The starting design is a helical minibinder of 83 residues, and it has no reliably predicted way of sitting on its target, a DUF222 domain-containing protein from Mycetocola. All structures and binding effects described here, however plausible, are computed and have not been measured.

The target sequence, which may be one domain of the protein, is: MTSHLANCFDTLSDCIARGDELFAIRLISEIFDAAVAEAECSQVTSLRTAPVLAGDSRWDTLSTSAVRLAYETRGKTPPPWTEREPSPTPVYLRADRDLTEIYRERIRERTPLSLAEQNVWYELSDLATA

The starting binder is: MNIDELSKEEKELLRNFVWFALAKGENSPAFLNDGRDFLKAIGKEPTKENIIEAKREYLKEHGVPEDPEGQKEFYEKMKKEDQ

Here is the predicted structure of the unmutated complex.
């Protein structure tokens, strides 16, 4: 049986393939929530098998960073499969058309340091759902 | 709020707030935080009622449907056109 986290990654890959960016952004939030739940559980069998990544540089960066952030918010060491080199270009959760200079200034101040060190730009509240 | 009276910078902030929030819903912290930031920037009281109204006014001016699926379709269409 695949984990909920692994299912979220599979769904994300499907969304990227069909160009459904709004739902893909939502799935980053769901990946974060699923990873928090796994970080809180002492049973980590699902984390020993890396999920299948989309193969898209931006979305793989966003999804793995969300898992890392989830573990870090719980005071846990992130799974090794989430390790990536810092992105060579800035990676934002928000779509390019939604990026303004005002937002870029705000996000530089509010992005968690661990994400910023990877050249990944979003804040914790961007991942929260209703 | 009168959108025509906003500066270019304020219109860009409003667009950023509204379009990202379409995925999040009106009770999400991201929607509320973005909305409060926008309203403070234009000197209006950052109440939830004003945040929701700002979103509605923006969407109405752009002819965006009120239902969530219509909003999603419109957002994806506009994103592709910006390419």
């Amino acid at each position: 049986m695949t984990s909920h986290l692994a299912n979220c990654f599979d769904t994300l890959s499907d969304c990227i393939a069909r160009g459904d960016e709004l739902f893909a952004i939502r799935l980053i939030s769901e990946i974060f929530d699923a990873a928090v739940a796994e970080a809180e559980c002492s049973q980590v069998t699902s984390l020993r098998t890396a999920p299948v990544l989309a193969g898209d540089s931006r979305w793989d960066t966003l999804s793995t960073s969300a898992v890392r952030l989830a573990y870090e918010t719980r005071g846990k060491t992130p799974p090794p499969w989430t390790e990536r080199e810092p992105s060579p270009t800035p990676v934002y959760l928000r779509a390019d058309r939604d990026l303004t200079e005002i937002y870029r200034e705000r996000i530089r101040e509010r992005t968690p340091l661990s994400l910023a060190e990877q050249n990944v730009w979003y804040e914790l509240s961007d991942l929260a759902t209703a | 709020m009168n959108i025509d009276e906003l500066s270019k910078e304020e219109k860009e902030l409003l667009r950023n707030f509204v379009w990202f929030a379409l995925a999040k819903g009106e009770n999400s912290p991201a929607f509320l935080n973005d909305g409060r930031d926008f309203l403070k920037a234009i000197g209006k009281e950052p109440t939830k009622e004003n945040i929701i109204e700002a979103k509605r006014e923006y969407l109405k001016e752009h002819g965006v449907p009120e239902d969530p699926e219509g909003q999603k379709e419109f957002y994806e269409k506009m994103k592709k056109e910006d390419q």

Each step makes an edit to the best design so far, called the parent. Edits always refer to binder positions.

For N16Q, in helix 1, the predicted binding outlook is positive. The binder now takes a defined pose, with Q16 resting against target L99, T100 and Y103 and hydrogen bonding to T100, including its backbone. The extra methylene may help the amide reach these partners. The edit is kept.

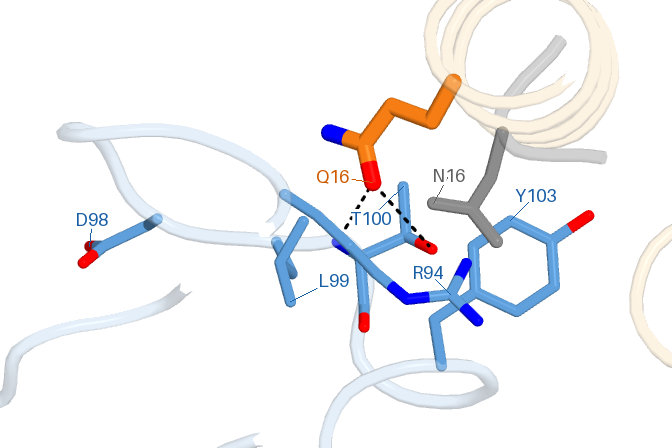
N16Q is shown with the old side chain in gray, the new one in orange, and target R94, D98, L99, T100 and Y103 in blue. Each close-up shows one of several predicted models, with close polar atoms joined by dashes; the text goes by what most predictions agree on, which may be fewer bonds.

Taken alone, K72G in helix 4 is predicted to make binding much weaker than the parent's. Binder K72 lies against target D20 and forms a salt bridge with it, whereas the glycine variant has no dependable pose. Glycine removes the charge and also favors a helix less, and either loss could matter. The parent stays.

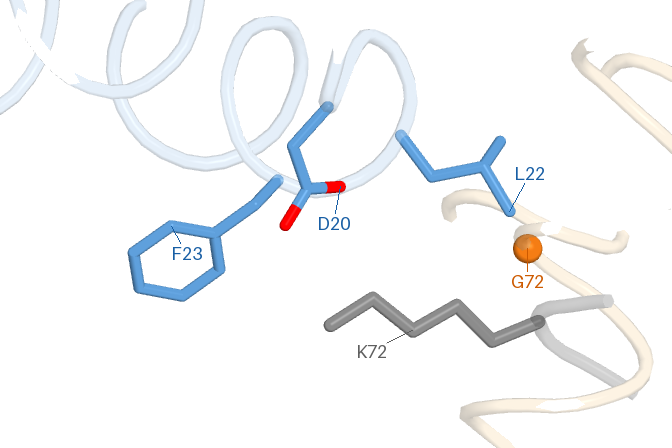
K72G is shown beside target D20, L22 and F23.

Given A41S, in helix 2, the variant is expected to fall short of the parent in binding. Alanine only grazes target I102, and serine makes no lasting contact. Elsewhere, binder F17 loses its packing against target Y103, and binder N33 and D34 lose backbone hydrogen bonds with target R106 and Y103, respectively. Serine, a poorer helix former, perhaps shifts how this helix lies. Alanine is retained.

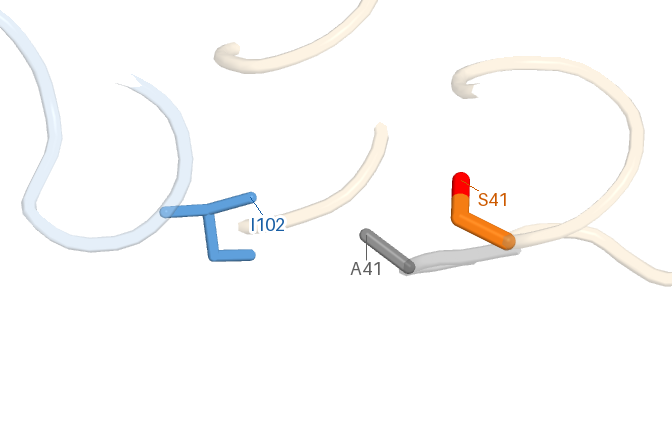
A41S is shown with target I102.

The computed binding outlook for P68A, in helix 4, is positive. Neither residue holds a contact with the target, so the interface does not explain the gain, although alanine may suit the local helix better. This variant becomes the parent.

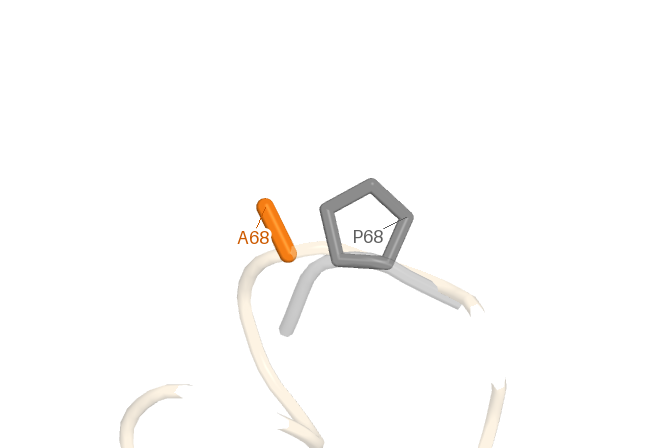
P68A is shown with no target residue near enough to be drawn.

By itself, D34P in helix 2 is predicted to leave the design binding far less tightly than the parent. Binder D34 forms salt bridges with target R94 and R106, and meets target Y103 through packing and a backbone hydrogen bond. With proline, the binder's placement becomes uncertain. Proline cannot pair with arginine and has no backbone NH, so it plausibly harms both the contacts and the helix. The edit is dropped.

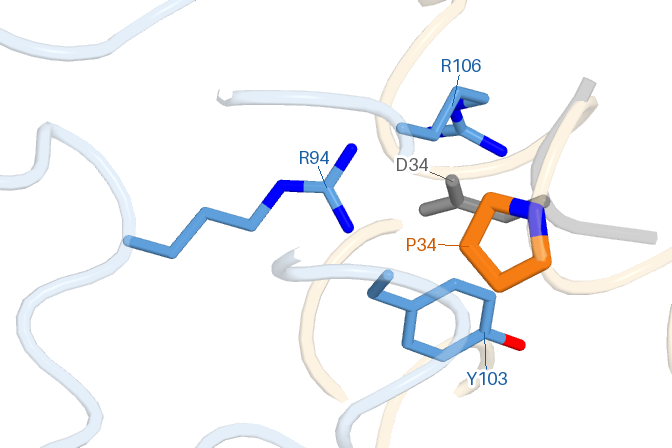
The D34P variant is overlaid on the parent's pose, with target R94, Y103 and R106.

With Q16D, the variant is expected to surpass the parent in binding. Aspartate preserves the packing against target L99 and Y103 and the hydrogen bond to the T100 backbone. It gives up packing on target T100 and a bond to the D98 backbone, but adds another hydrogen bond to T100 and a salt bridge with target R97. The charge pair probably outweighs the shorter reach. D16 is carried forward.

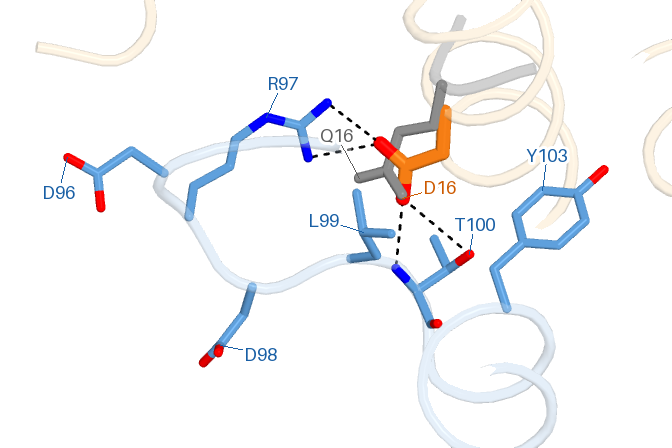
Q16D is shown among target D96, R97, D98, L99, T100 and Y103.

For L22Q, in helix 1, the modelled binding outlook is strongly negative. The binder's leucine touches the target's own L22 and makes a backbone hydrogen bond with target R26, while glutamine keeps only the packing. Binder K72 also loses its salt bridge to target D20, and binder E76 no longer sits near that like charge. A polar residue here may disturb the seating of helix 4. The parent is unchanged.

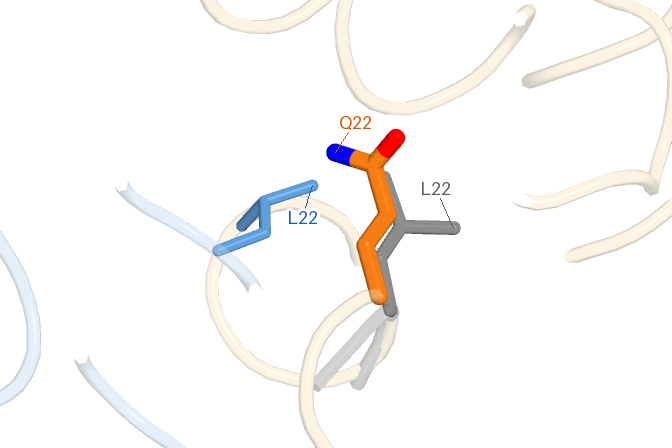
Binder edit L22Q is shown next to the target's L22.

On its own, D34N is predicted to weaken binding greatly relative to the parent. Asparagine is nearly the size of aspartate, yet the pose in which D34 joins target R94, Y103 and R106 is no longer modelled with confidence. This points more cleanly than proline does to a need for negative charge between the arginines. D34 stays.

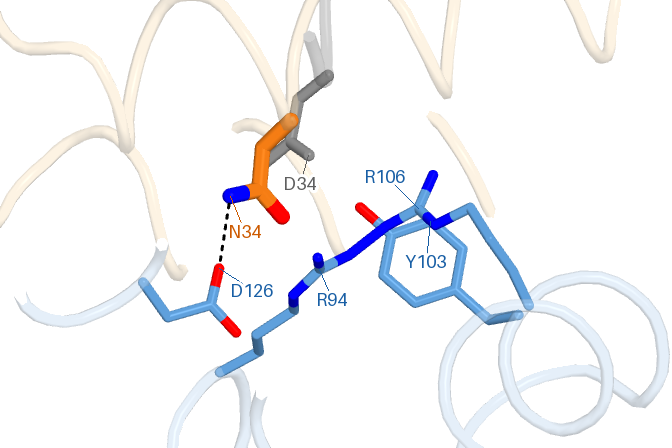
D34N is shown with target R94, Y103, R106 and D126.

Given Q71L, in helix 4, binding is expected to fall below the parent's. Both side chains merely brush target L22. Binder L13 gains packing on target T100 and binder Y75 a hydrogen bond to target E21, while binder K79 leaves target E21 and binder E76 leaves the vicinity of target D20. These mixed shifts offer no clear cause, and the edit is discarded.

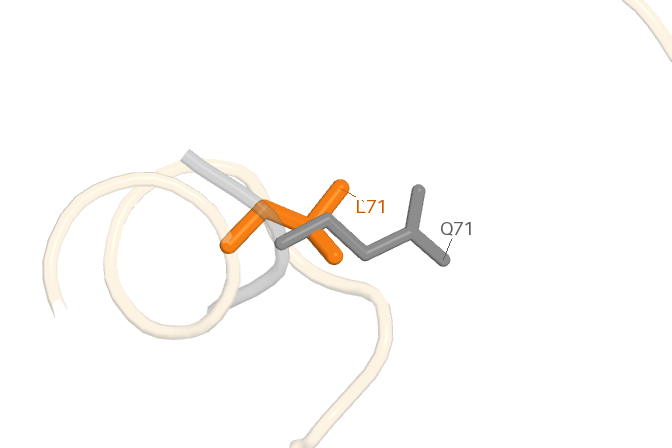
Q71L is shown without target residues, none being close enough to draw.

The predicted outlook for binding with F17W, in helix 1, is very unfavorable. Phenylalanine sits against target Y103, which the larger tryptophan scarcely touches. Binder N33 and D34 lose their backbone hydrogen bonds with the target, although D34 gains a different hydrogen bond to Y103 and binder D37 a salt bridge with target R110. The indole seems to fit poorly and rearrange its neighbors in a way the new contacts do not repay. F17 is retained.

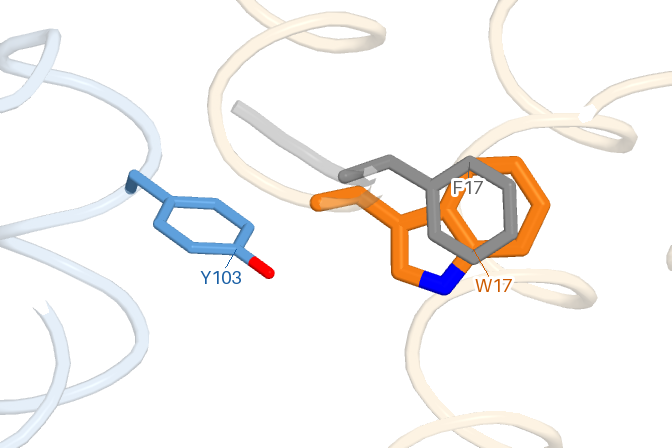
F17W is shown beside target Y103.

Taken alone, the W19E variant is predicted to bind more tightly than the parent. In helix 1, tryptophan lies against target A95 and R97 and hydrogen bonds to the backbone of target R94. Glutamate replaces all this with a salt bridge to R97, and binder L22 and K79 lose their packing on target L22 and E21, respectively. Matching the arginine's charge appears to be worth more here than covering surface. The edit joins the parent.

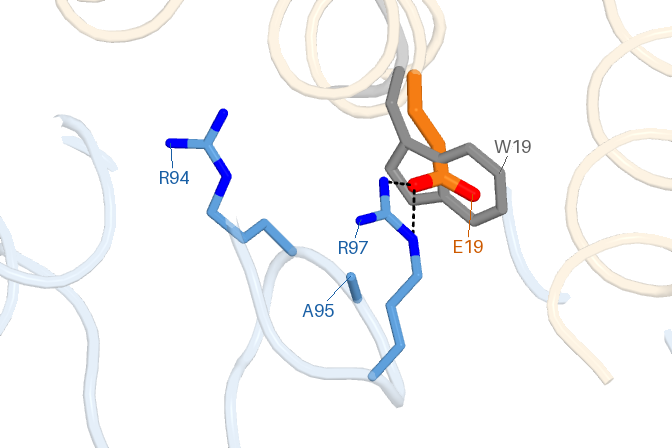
W19E is shown with target R94, A95 and R97.

With D16F, the variant is expected to fall far short of the parent in binding. The ring still meets target L99 and Y103, but cannot supply the salt bridge to R97 or the hydrogen bonds to T100. Binder L13 and F17 come away from target Y103, and binder N33 loses its backbone bond with target R106. New packing by binder E9, E12 and L22 apparently cannot replace the polar anchoring, and D16 remains.

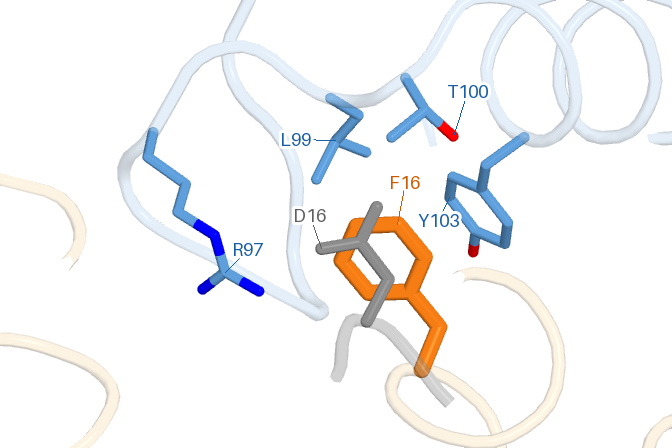
D16F is shown among target R97, L99, T100 and Y103.

For D37R, in helix 2, the computed binding outlook is sharply negative. Aspartate forms a salt bridge with target R106, and after the charge reversal no trustworthy pose emerges. Repulsion from this arginine-rich part of the target is a reasonable explanation. The parent stands.

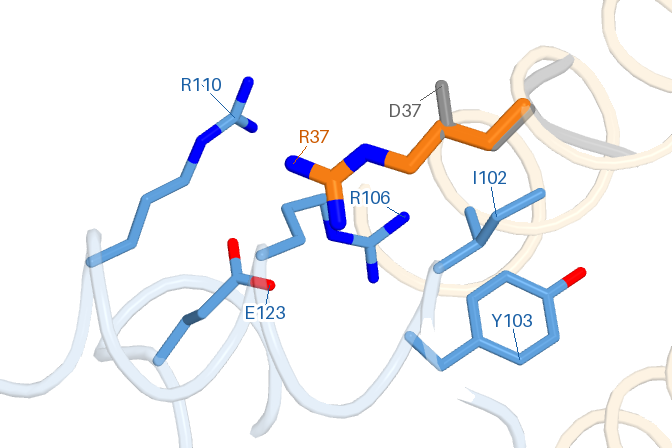
The D37R variant is overlaid on the parent's pose, with target I102, Y103, R106, R110 and E123.

By itself, Y75Q in helix 4 is predicted to give much weaker binding than the parent. Tyrosine lies across target E21 and L22, whereas glutamine only skims L22, and binder D82 also loses its packing against target R97. A slender polar chain probably cannot stand in for the broad ring. The edit is not kept.

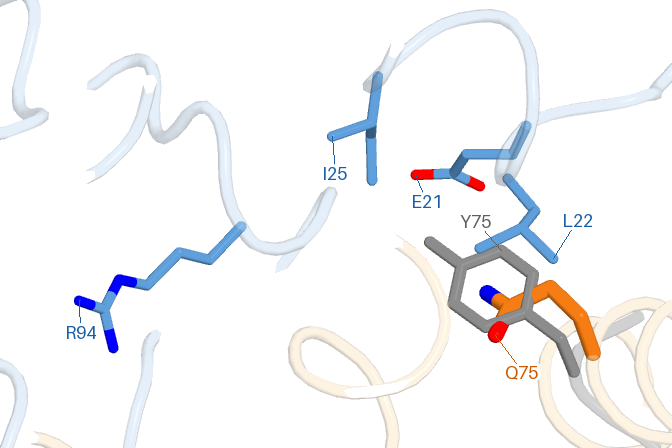
Y75Q is shown with target E21, L22, I25 and R94.

Given L22D, the variant is expected to bind far less well than the parent. In this parent, the binder's leucine has only its backbone hydrogen bond with target R26, yet aspartate leaves the pose unresolved. That bond alone does not explain the sensitivity. Together with the glutamine result, it suggests that the position needs a nonpolar side chain, perhaps to support the binder's fold. Leucine stays.

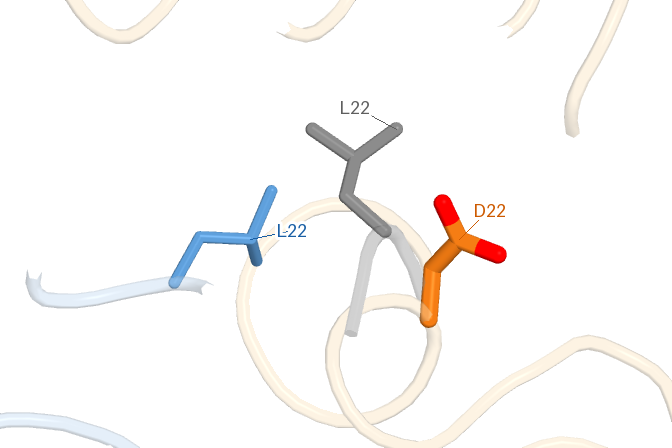
The binder's L22D variant is overlaid on the parent's pose, beside the target's L22.

The modelled binding outlook for N27Q, in the loop after helix 1, is positive. Asparagine lightly touches target A130, and glutamine extends this faint contact to T129, while binder P29 gains packing on A130. The benefit may therefore come indirectly, from how the loop and the start of helix 2 settle against the end of the target chain. The edit is carried forward.

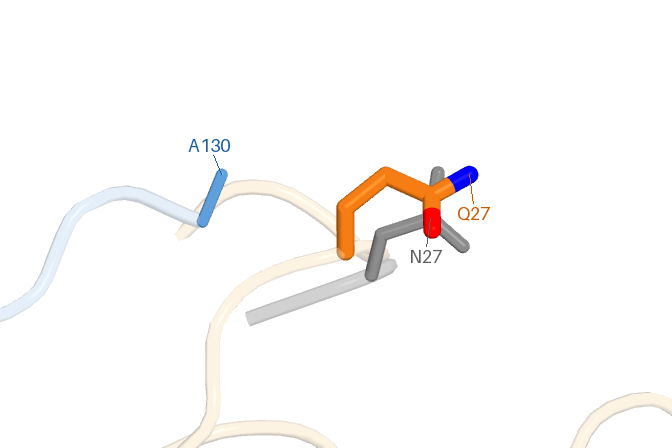
N27Q is shown near target A130.

With Y75M, the variant is predicted to bind less tightly than the parent. Methionine keeps the packing on target L22 but not on E21. Binder K72 loses its salt bridge to target D20 and binder D82 its packing on target R97, though the two chains' L22 residues meet again. The predicted loss is milder than for glutamine, albeit from a different parent, which suggests that a nonpolar chain does part of the ring's work. Y75 is retained.

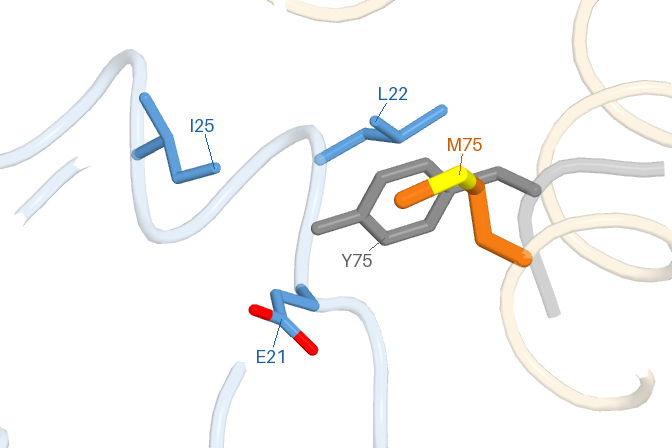
Y75M is shown with target E21, L22 and I25.

The best design overall is N16D+W19E+N27Q+P68A. It has a confidently modelled interface and is predicted to bind far better than the starting design. Its sequence is: MNIDELSKEEKELLRDFVEFALAKGEQSPAFLNDGRDFLKAIGKEPTKENIIEAKREYLKEHGVPEDAEGQKEFYEKMKKEDQ

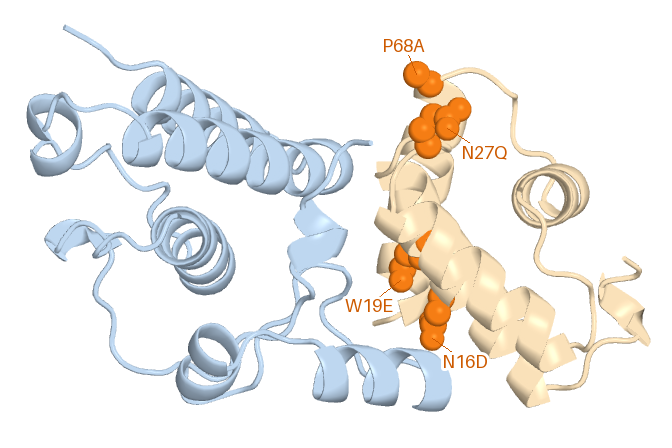
The final complex is shown with the target in pale blue, the binder in pale orange, and the side chains of N16D+W19E+N27Q+P68A as orange spheres.

Above all, the predictions favor a binder that meets this target's arginines with acidic side chains: D16 and E19 at target R97, D34 between target R94 and R106, and D37 at R106. Binder position 16 does best when it also hydrogen bonds to target T100. The acidic part of the target calls for the opposite charge, with binder K72 facing target D20. Around these pairs, the models prefer aromatic rings of suitable size, binder F17 on target Y103 and binder Y75 on target E21 and L22, along with leucine at binder position 22. Where direct contact is faint or absent, they favor alanine at binder positions 41 and 68 and glutamine at 27 and 71. They disfavor removing or reversing the paired charges, placing glycine at 72 or proline at 34, enlarging the ring at 17, losing the ring at 75, and making binder position 22 polar.